The target, Bacillithiol system redox-active protein YtxJ from Bacteria (possibly one domain of it): MNPIDLTERNLPENCYLFKHSTACPVSHGAAEEVKKGSFNLPLYWVNVIQQRDLSNWVAEKYQVKHESPQLILIKENKPVQVWNHREIYLENFTV
The starting binder, a 92-residue minibinder: QVIDLVVGKTYTYSFESGTVLTYTISAVEDDPDKLRVDVIKVEGDNVTKNIVYLKKDGDKYYYAGYEYYKGEELQSSDEYDEPDEDDENSFN

Predicted structure:
């Protein structure tokens, strides 16, 4: 899977958005699980430490409480499912 | 796995990919409410370092800034003027 780095305040109507950081082993473990996944929508990545403004914009736009790590499934510009922390493992987000 | 924020502690995490993360907790001189966390990531031949600065407010730590290195070369850094009220620290 080829993730797309989020670089501006804009996301497609239908996508996955993954929040990650370098500050926590849980976040790295989640990132490794996400990389194993097969996604039928674009997968965007945002670093919550280095890209704090973009990370905060995501929480504001979709009204999803910020967590890290966090994976959000967005459909028709709405968050339809959210996985936080240790919920981010392959079997949990690919079915 | 929650890292305990104790000055002088070092934590090492190994992943299936072969990636190794090493965390080192240091005091910040002249600021008893701040901690420095050096995060060294080794992925094969690639070595990066993230220094994360934490500021204590009450019983929680908030991100106060960072420095990002590839090897010894600084790539980016920032310093946060105020805690973000929605900021969630992975170390709490």
């Amino acid at each position: 899977m080829n993730p797309i780095d989020l670089t501006e305040r804009n996301l497609p109507e239908n996508c996955y958005l993954f929040k990650h950081s370098t500050a926590c082993p849980v976040s790295h473990g989640a990132a490794e699980e996400v990389k194993k996944g097969s996604f039928n929508l674009p997968l965007y990545w945002v670093n919550v430490i280095q890209q704090r403004d973009l990370s905060n914009w995501v929480a504001e736009k979709y009204q999803v409480k910020h967590e890290s790590p966090q994976l959000i499934l967005i459909k028709e510009n709405k968050p339809v499912q959210v996985w936080n922390h240790r919920e981010i493992y392959l079997e949990n987000f690919t079915v | 796995q929650v890292i305990d924020l104790v000055v002088g502690k070092t934590y090492t995490y190994s992943f299936e990919s072969g990636t190794v993360l090493t965390y080192t907790i240091s005091a910040v001189e002249d600021d008893p409410d701040k901690l420095r966390v050096d995060v060294i990531k080794v992925e094969g031949d690639n070595v990066t370092k993230n220094i994360v600065y934490l500021k204590k407010d009450g019983d929680k730590y908030y991100y106060a800034g960072y420095e990002y290195y590839k090897g010894e070369e600084l790539q980016s850094s920032d310093e946060y003027d105020e805690p973000d009220e929605d900021d969630e620290n992975s170390f709490n």

Where does the binder sit? On a patch of the target built from helices and loops. The loop S21, T22, A23 and C24 runs into a helix carrying P25, V26, H28, E32, E33, K35 and K36. Beside it lie the loop V48, I49 and Q50, a second helix with R52 and N56, and outlying loop residues H66, H85 and R86. The patch is mixed: greasy at A23, P25 and I49, acidic at E32 and E33, basic at K35, K36 and R52.

What does the starting binder place there? Mostly tyrosines on its strands. Y23 meets the A23 to P25 stretch, Y63, Y66 and Y68 cover I49 and Q50, and Y80 reaches I49 and R52. F15 lies over the first helix, and a loop near the binder's end, rich in acids, faces R52 and H66.

How is any of this known? By calculation only: the structures and the outcomes below are all computed, and none has been measured.

### E88->M

Which direction does the predicted affinity for the target move with E88->M, a change in the binder's late loop? Nowhere; it stays about level with the starting design, which remains the best design so far.

Why so little effect? In the model, E88 rests against the target's H66, while M88 has no lasting contact with the target. Binder residue Y63 also loses its touch on A23. Since the prediction hardly moves, the E88 contact probably contributes little.

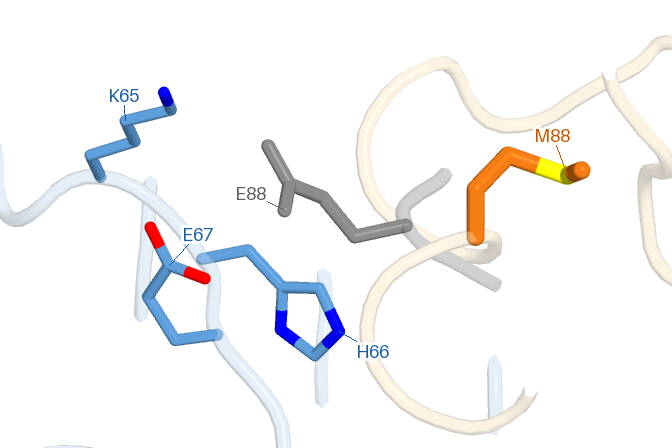
Close-up of E88->M, with the old side chain in gray, the new one in orange and target residues K65, H66 and E67 in blue. Throughout, dashed lines are the polar contacts of just the one model drawn; the discussion ignores those that don't recur across predictions.

### F15->L

Is F15->L, on the binder's first strand, predicted to be harmful or helpful to the complex with the target? Helpful. The variant ranks better than the starting design and becomes the best design so far.

What changes on the helix? F15 lies across P25, H28, G29 and E32; L15 keeps only H28 and E32. Nearby, binder Y23 now hydrogen-bonds through its side chain to the backbone of A23 but no longer touches C24, and T19 leaves H28. Leucine is smaller yet still greasy, so perhaps a full aromatic ring is more bulk than this spot needs.

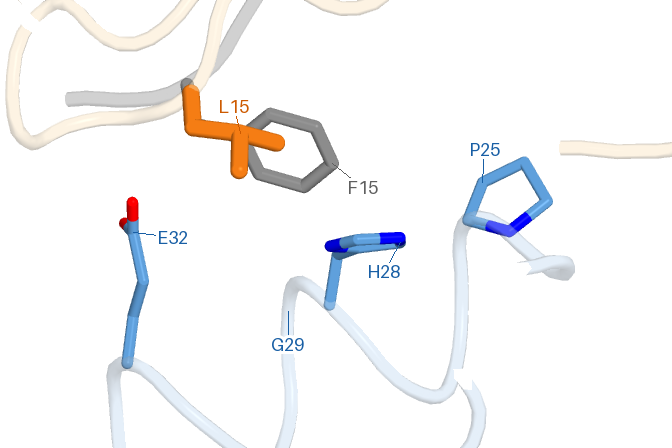
Close-up of F15->L beside target residues P25, H28, G29 and E32.

### S90->N

Please excuse the basic question, but what does S90->N, in the binder's final loop, do to predicted affinity for the target? It raises it. This variant takes over as the best design so far.

What does asparagine add? S90 touches C24 on the target. N90 keeps that contact, and its side chain also hydrogen-bonds to the backbone of the target's S68. A longer polar side chain finding a second partner is a plausible reason for the gain.

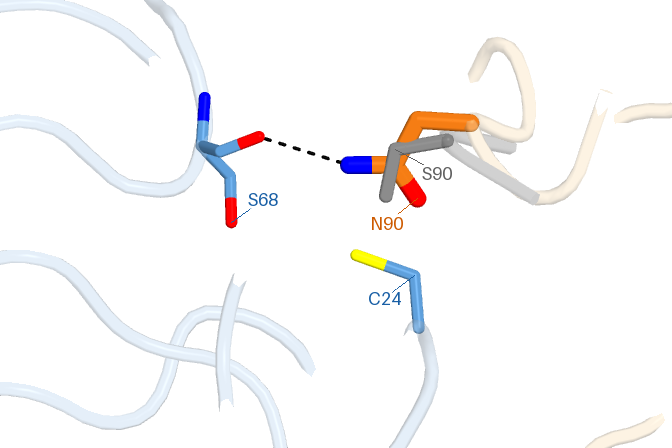
Close-up of S90->N with target residues C24 and S68.

### Y63->N

Were the binder to carry Y63->N, on its fifth strand, how would it be expected to fare against the best design so far? Likely worse, so the edit is dropped.

Doesn't asparagine make a hydrogen bond? It does: N63 bonds to the backbone of I49 and still touches that residue. But the contact Y63 makes with A23 is gone. Elsewhere, the binder's Y23 and N50 each lose a hydrogen bond, to the A23 backbone and to T22, while D84 and V52 pick up contacts with R52 and I49. The likely lesson is that one polar bond doesn't make up for a large aromatic surface here.

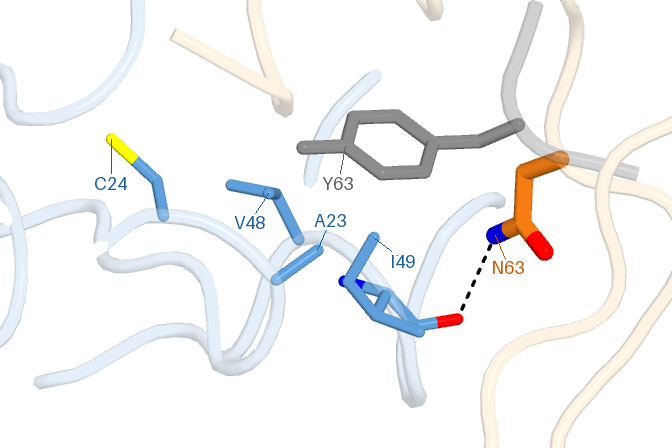
Close-up of Y63->N with target residues A23, C24, V48 and I49.

### Y66->H

What's Y66->H, also on the fifth strand, likely to do to binding? Likely diminish it, and by a large margin; the best design so far stands.

What does Y66 do? It covers I49 and Q50, near the middle of the patch. With histidine the model settles on no reliable placement of the binder, so the new contacts can't be read. Histidine is smaller and more polar than tyrosine, which may suit this position poorly.

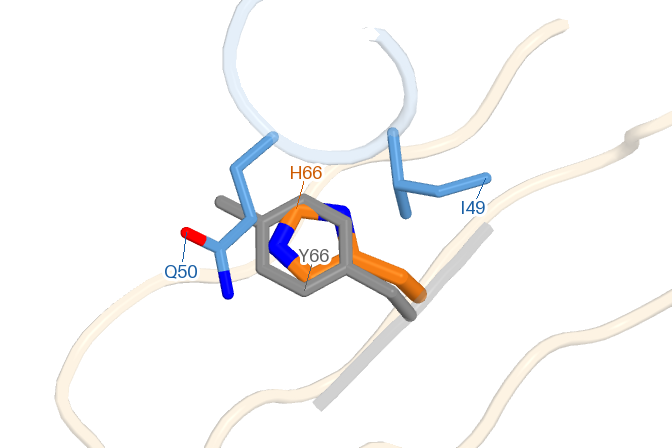
Close-up of Y66->H with target residues I49 and Q50.

### Y68->I

Should Y68->I, two residues further along the same strand, be considered a gain-of-binding variant? No, it is predicted to lose binding, and heavily. It isn't kept.

Does isoleucine lose the contact? No: like Y68, I68 still touches Q50. The damage shows around it. Binder N50 loses its hydrogen bonds to T22 and Q50, and the backbone of S17 loses one to E32. L21 gains P25 and T19 gains a bond to E32, without rescuing the variant. The direct contact alone doesn't explain so large a drop, though the missing aromatic ring may be part of it.

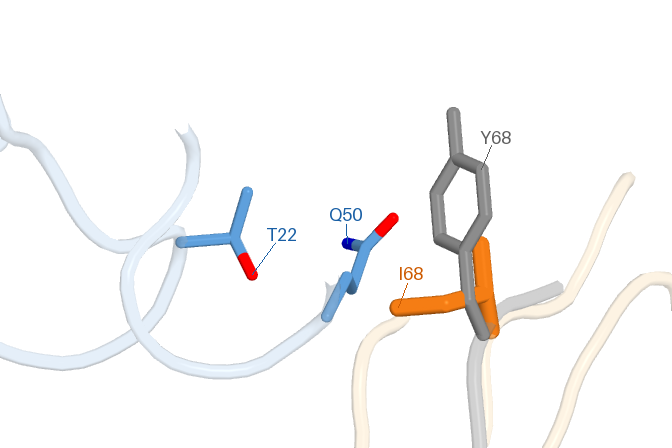
Close-up of Y68->I with target residues T22 and Q50.

### P83->I + D86->N

Which direction does the predicted affinity for the target move with P83->I + D86->N, both in the loop after the sixth strand? Upward. The pair is carried forward as the best design so far.

Which edit deserves the credit? The two came together, so that stays open. Position 83 is only marginally near R52 before and after. Position 86 changes more: D86 rests against H66, and N86 keeps that while adding a side-chain hydrogen bond to N56 and a backbone one to H66. The backbone of D81 also bonds to R52, and N90 to S68. An uncharged amide may suit the polar N56, but that is an inference.

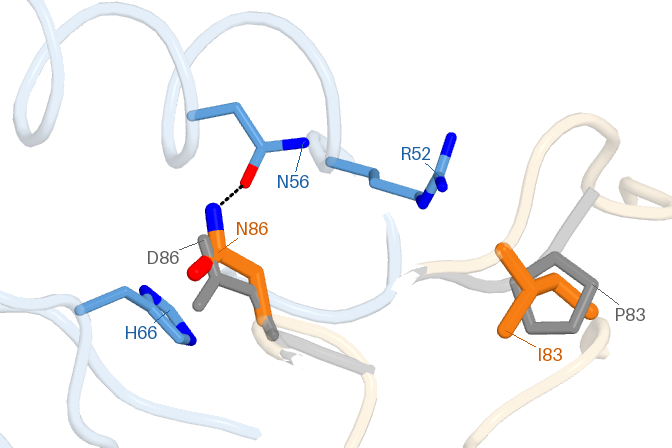
Close-up of P83->I + D86->N with target residues R52, N56 and H66.

### Y23->L + N50->Y

Is Y23->L + N50->Y, on the second and fourth strands, predicted to be harmful or helpful to the complex? Harmful, by a wide margin, and neither edit is kept.

What goes missing? Y23 touches A23 and P25 and hydrogen-bonds to the A23 backbone; L23 keeps only P25. N50 bonds to both T22 and Q50; Y50 keeps the bond to Q50 and spreads over T22, I49 and Q50, but loses the one to T22. The whole binder also shifts in the model. Leucine can't replace tyrosine's hydrogen bond, yet the pair doesn't show which edit does the harm.

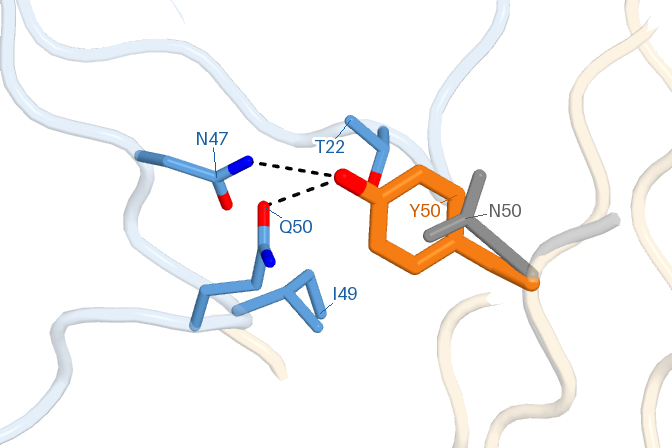
Close-up of N50->Y, from the paired variant, with target residues T22, N47, I49 and Q50.

### Y63->Q + Y80->M

Please excuse another basic question, but what does Y63->Q + Y80->M do to predicted affinity? It reduces it, by a lot. The best design so far is unchanged.

What do the two tyrosines give up? Q63 bonds to the backbone of I49 and touches that residue but, like N63 earlier, loses A23. M80 still lies against R52 without Y80's hydrogen bond to the I49 backbone. D84 gains a salt bridge with R52, while the backbones of D81 and E82 lose their bonds to it. Losing two aromatic rings at once is a likely cause, with the shares unknown.

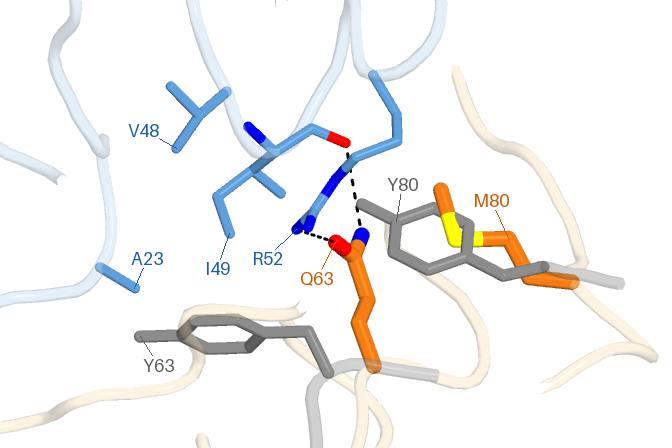
Close-up of Y63->Q + Y80->M with target residues A23, V48, I49 and R52.

### E16->K + L21->R

Were the binder to carry E16->K + L21->R, how would it be expected to fare against the best design so far? Likely worse, and it is set aside.

What happens to the charges? E16 forms a salt bridge with the target's K36, although it also sits near the like-charged E33. K16 has no steady contact at all. R21 keeps L21's contact with H28 and adds a hydrogen bond. Around them, L15 and S17 lose contacts with E32. Losing the salt bridge may matter, but the pair can't be separated.

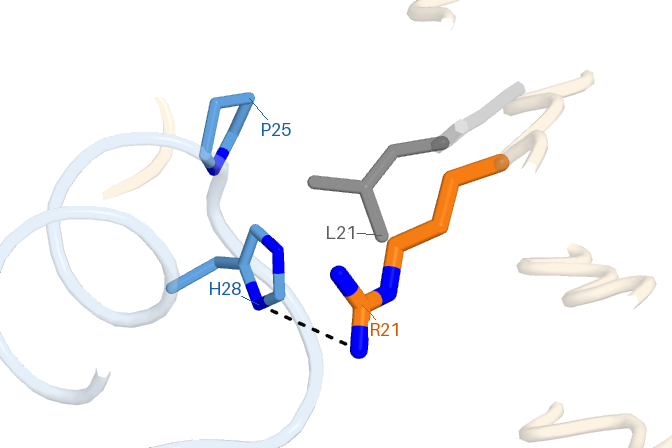
Close-up of L21->R, from the paired variant, with target residues P25 and H28.

### Y80->I

What's Y80->I, on the sixth strand, likely to do to binding? Likely diminish it; the best design so far keeps its tyrosine.

What can't isoleucine do? Its side chain can't hydrogen-bond, so the link from Y80 to the I49 backbone disappears, although I80 still lies against R52. The neighboring D81 backbone loses its bond to R52 as well. The lost polar link is a reasonable explanation.

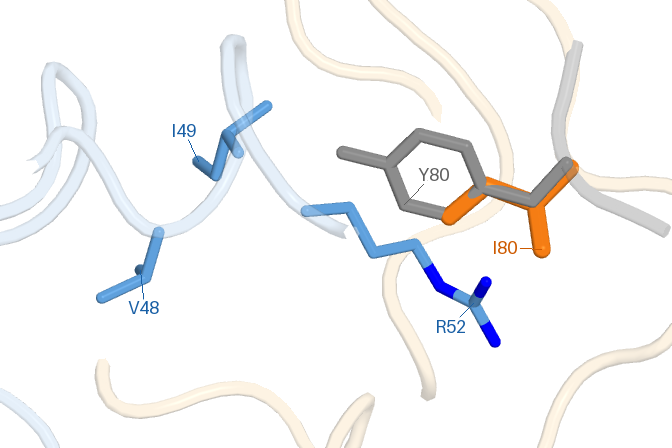
Close-up of Y80->I with target residues V48, I49 and R52.

### L15->G + D87->N

Should L15->G + D87->N be considered a gain-of-binding variant? No, it is predicted to lose a great deal of binding, and it goes no further.

What is removed? L15 covers H28 and E32, whereas G15, with no side chain to offer, is only marginally near H28. D87 forms a salt bridge with R52; N87 touches R52 but carries no charge to pair with it. N86 also loses its bond to N56. Both losses are plausible causes, and the pair doesn't rank them.

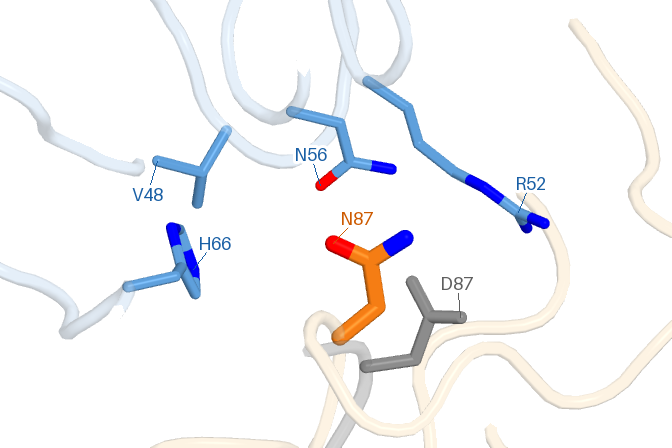
Close-up of D87->N, from the paired variant, with target residues V48, R52, N56 and H66.

### N50->Q

Which direction does the predicted affinity move with N50->Q, on the fourth strand? Nowhere; it stays about level, and the best design so far keeps N50.

Why might the swap be tolerated? Asparagine and glutamine carry the same amide group. Q50 keeps the hydrogen bonds to T22 and Q50 of the target and adds one to the T22 backbone, which brings no visible benefit.

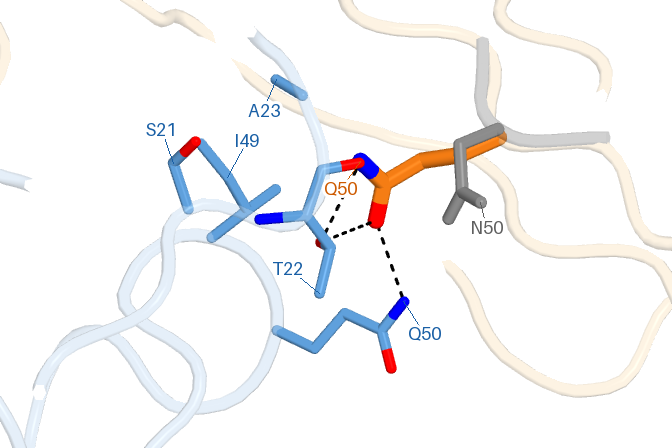
Close-up of N50->Q with target residues S21, T22, A23, I49 and Q50.

### D4->E + N89->V

Is D4->E + N89->V, in two separate loops, predicted to be harmful or helpful to the complex? Helpful. The pair becomes the best design so far.

How, if neither residue touches the target? Neither does, before or after. Elsewhere, V52 touches A23, F91 reaches P25 and the backbone of N92 bonds to R86, but N90 loses its contacts with C24 and S68. These mixed changes don't clearly explain the gain, and the credit can't be divided.

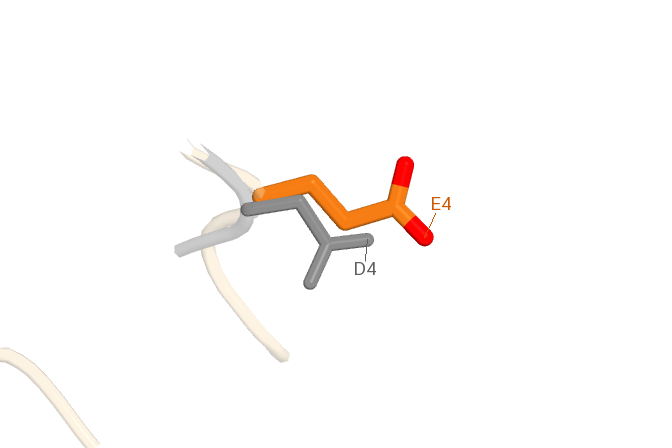
Close-up of D4->E, from the paired variant, where no target residue is close enough to be drawn.

### D81->E

Please excuse the question, but what does D81->E, on the sixth strand, do to predicted affinity? It leaves it about where it was, and D81 stays in the best design so far.

Why would a longer acid change so little? Residue 81 meets R52 through its backbone, and that hydrogen bond survives. The side chain keeps the same charge and isn't the part making the contact.

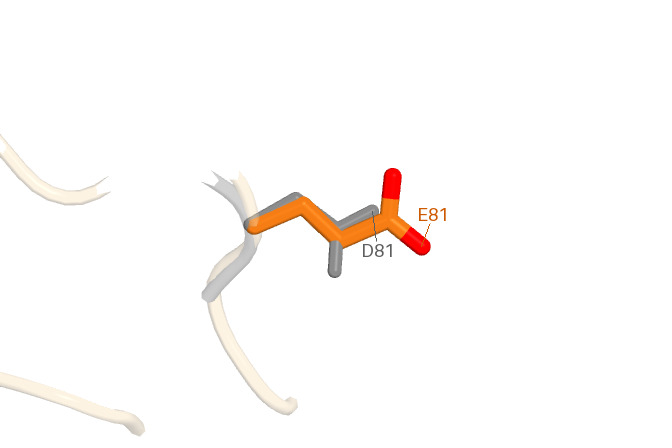
Close-up of D81->E, where no target residue is close enough to be drawn.

### E16->H + Y80->L

Were the binder to carry E16->H + Y80->L, how would it be expected to fare against the best design so far? Likely far worse, so both edits are dropped.

What is lost? E16 has its salt bridge with K36 and a backbone hydrogen bond to E32; H16 is only marginally near either residue. L80 rests against R52 but, like I80 and M80, lacks tyrosine's bond to the I49 backbone. The D81 and E82 backbones let go of R52 too. Both positions lose polar links, and their shares can't be told apart.

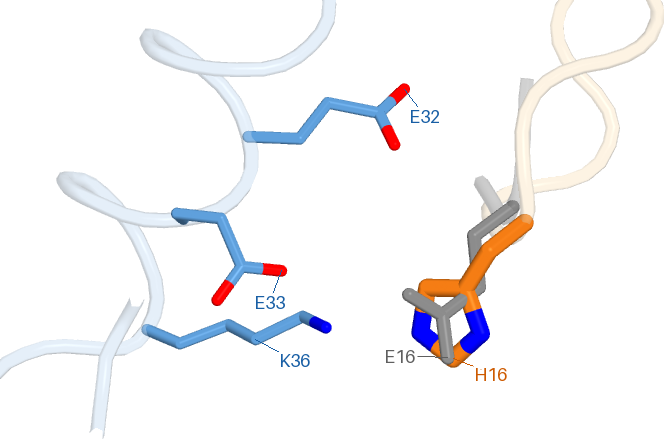
Close-up of E16->H, from the paired variant, with target residues E32, E33 and K36.

### Y66->K

What's Y66->K likely to do to binding? Likely diminish it, and strongly; the best design so far stays as it is.

Does lysine leave the site? No, K66 still touches I49 and Q50. But Y63 loses A23, N50 loses its contact with T22, and the D81 backbone loses R52. Lysine brings a charge and no aromatic ring, which probably suits the greasy I49 badly, much as histidine may.

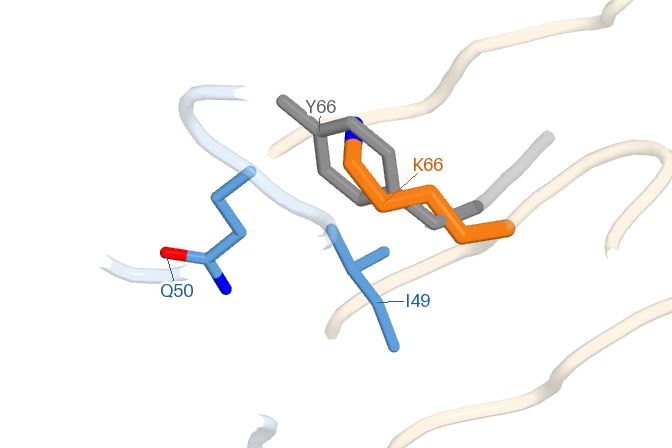
Close-up of Y66->K with target residues I49 and Q50.

### The overall best

Which design finishes on top? The one carrying F15->L, S90->N, P83->I, D86->N, D4->E and N89->V, predicted to bind far better than the starting design: QVIELVVGKTYTYSLESGTVLTYTISAVEDDPDKLRVDVIKVEGDNVTKNIVYLKKDGDKYYYAGYEYYKGEELQSSDEYDEIDENDEVNFN

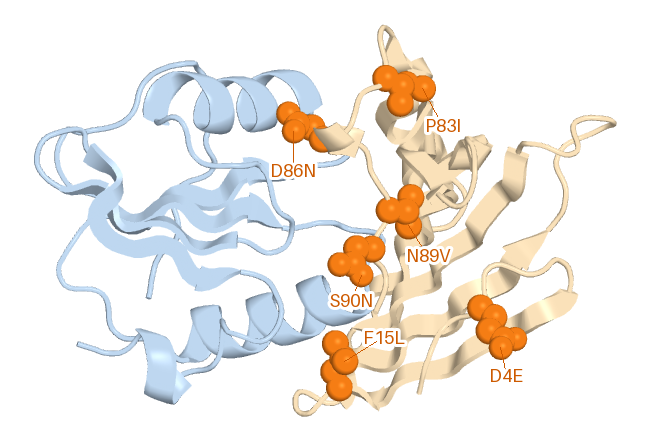
The whole final complex, target in pale blue and binder in pale orange, with side chains that differ from the start shown as orange spheres.

### What this target wants from a binder

Which positions carry the interface? The predictions point most firmly to the tyrosines around I49 and Q50. Y66 and Y68 each bring a large loss when replaced alone, and Y63 and Y80 a plain one. They favor keeping an aromatic residue at all four, with a hydroxyl at 80 to bond the I49 backbone. Y23 probably belongs with them, though it was only tested alongside N50->Y.

What suits the first helix? A medium-sized greasy side chain at 15: leucine ranks above phenylalanine, and glycine appears only in a heavily losing pair. An acid at 16 seems to suit K36, since lysine and histidine both come in losing pairs.

Where do polar groups help? An amide at 50, where asparagine and glutamine do equally well, facing T22 and Q50. An acid at 87 is a sensible match for R52, though its loss was never tested alone. Asparagine at 86 and 90 comes with gains, but 86 changed together with 83, and N90's contacts are absent from the final model.

Where is there freedom? At 81, where the backbone does the work, and at 88, where losing the acid costs little.

What should be avoided? Trading the central tyrosines for small, polar, charged or purely aliphatic side chains, even when the replacement still touches the target. And the gain from the edits at 4 and 89 is best treated as unexplained, not as a rule.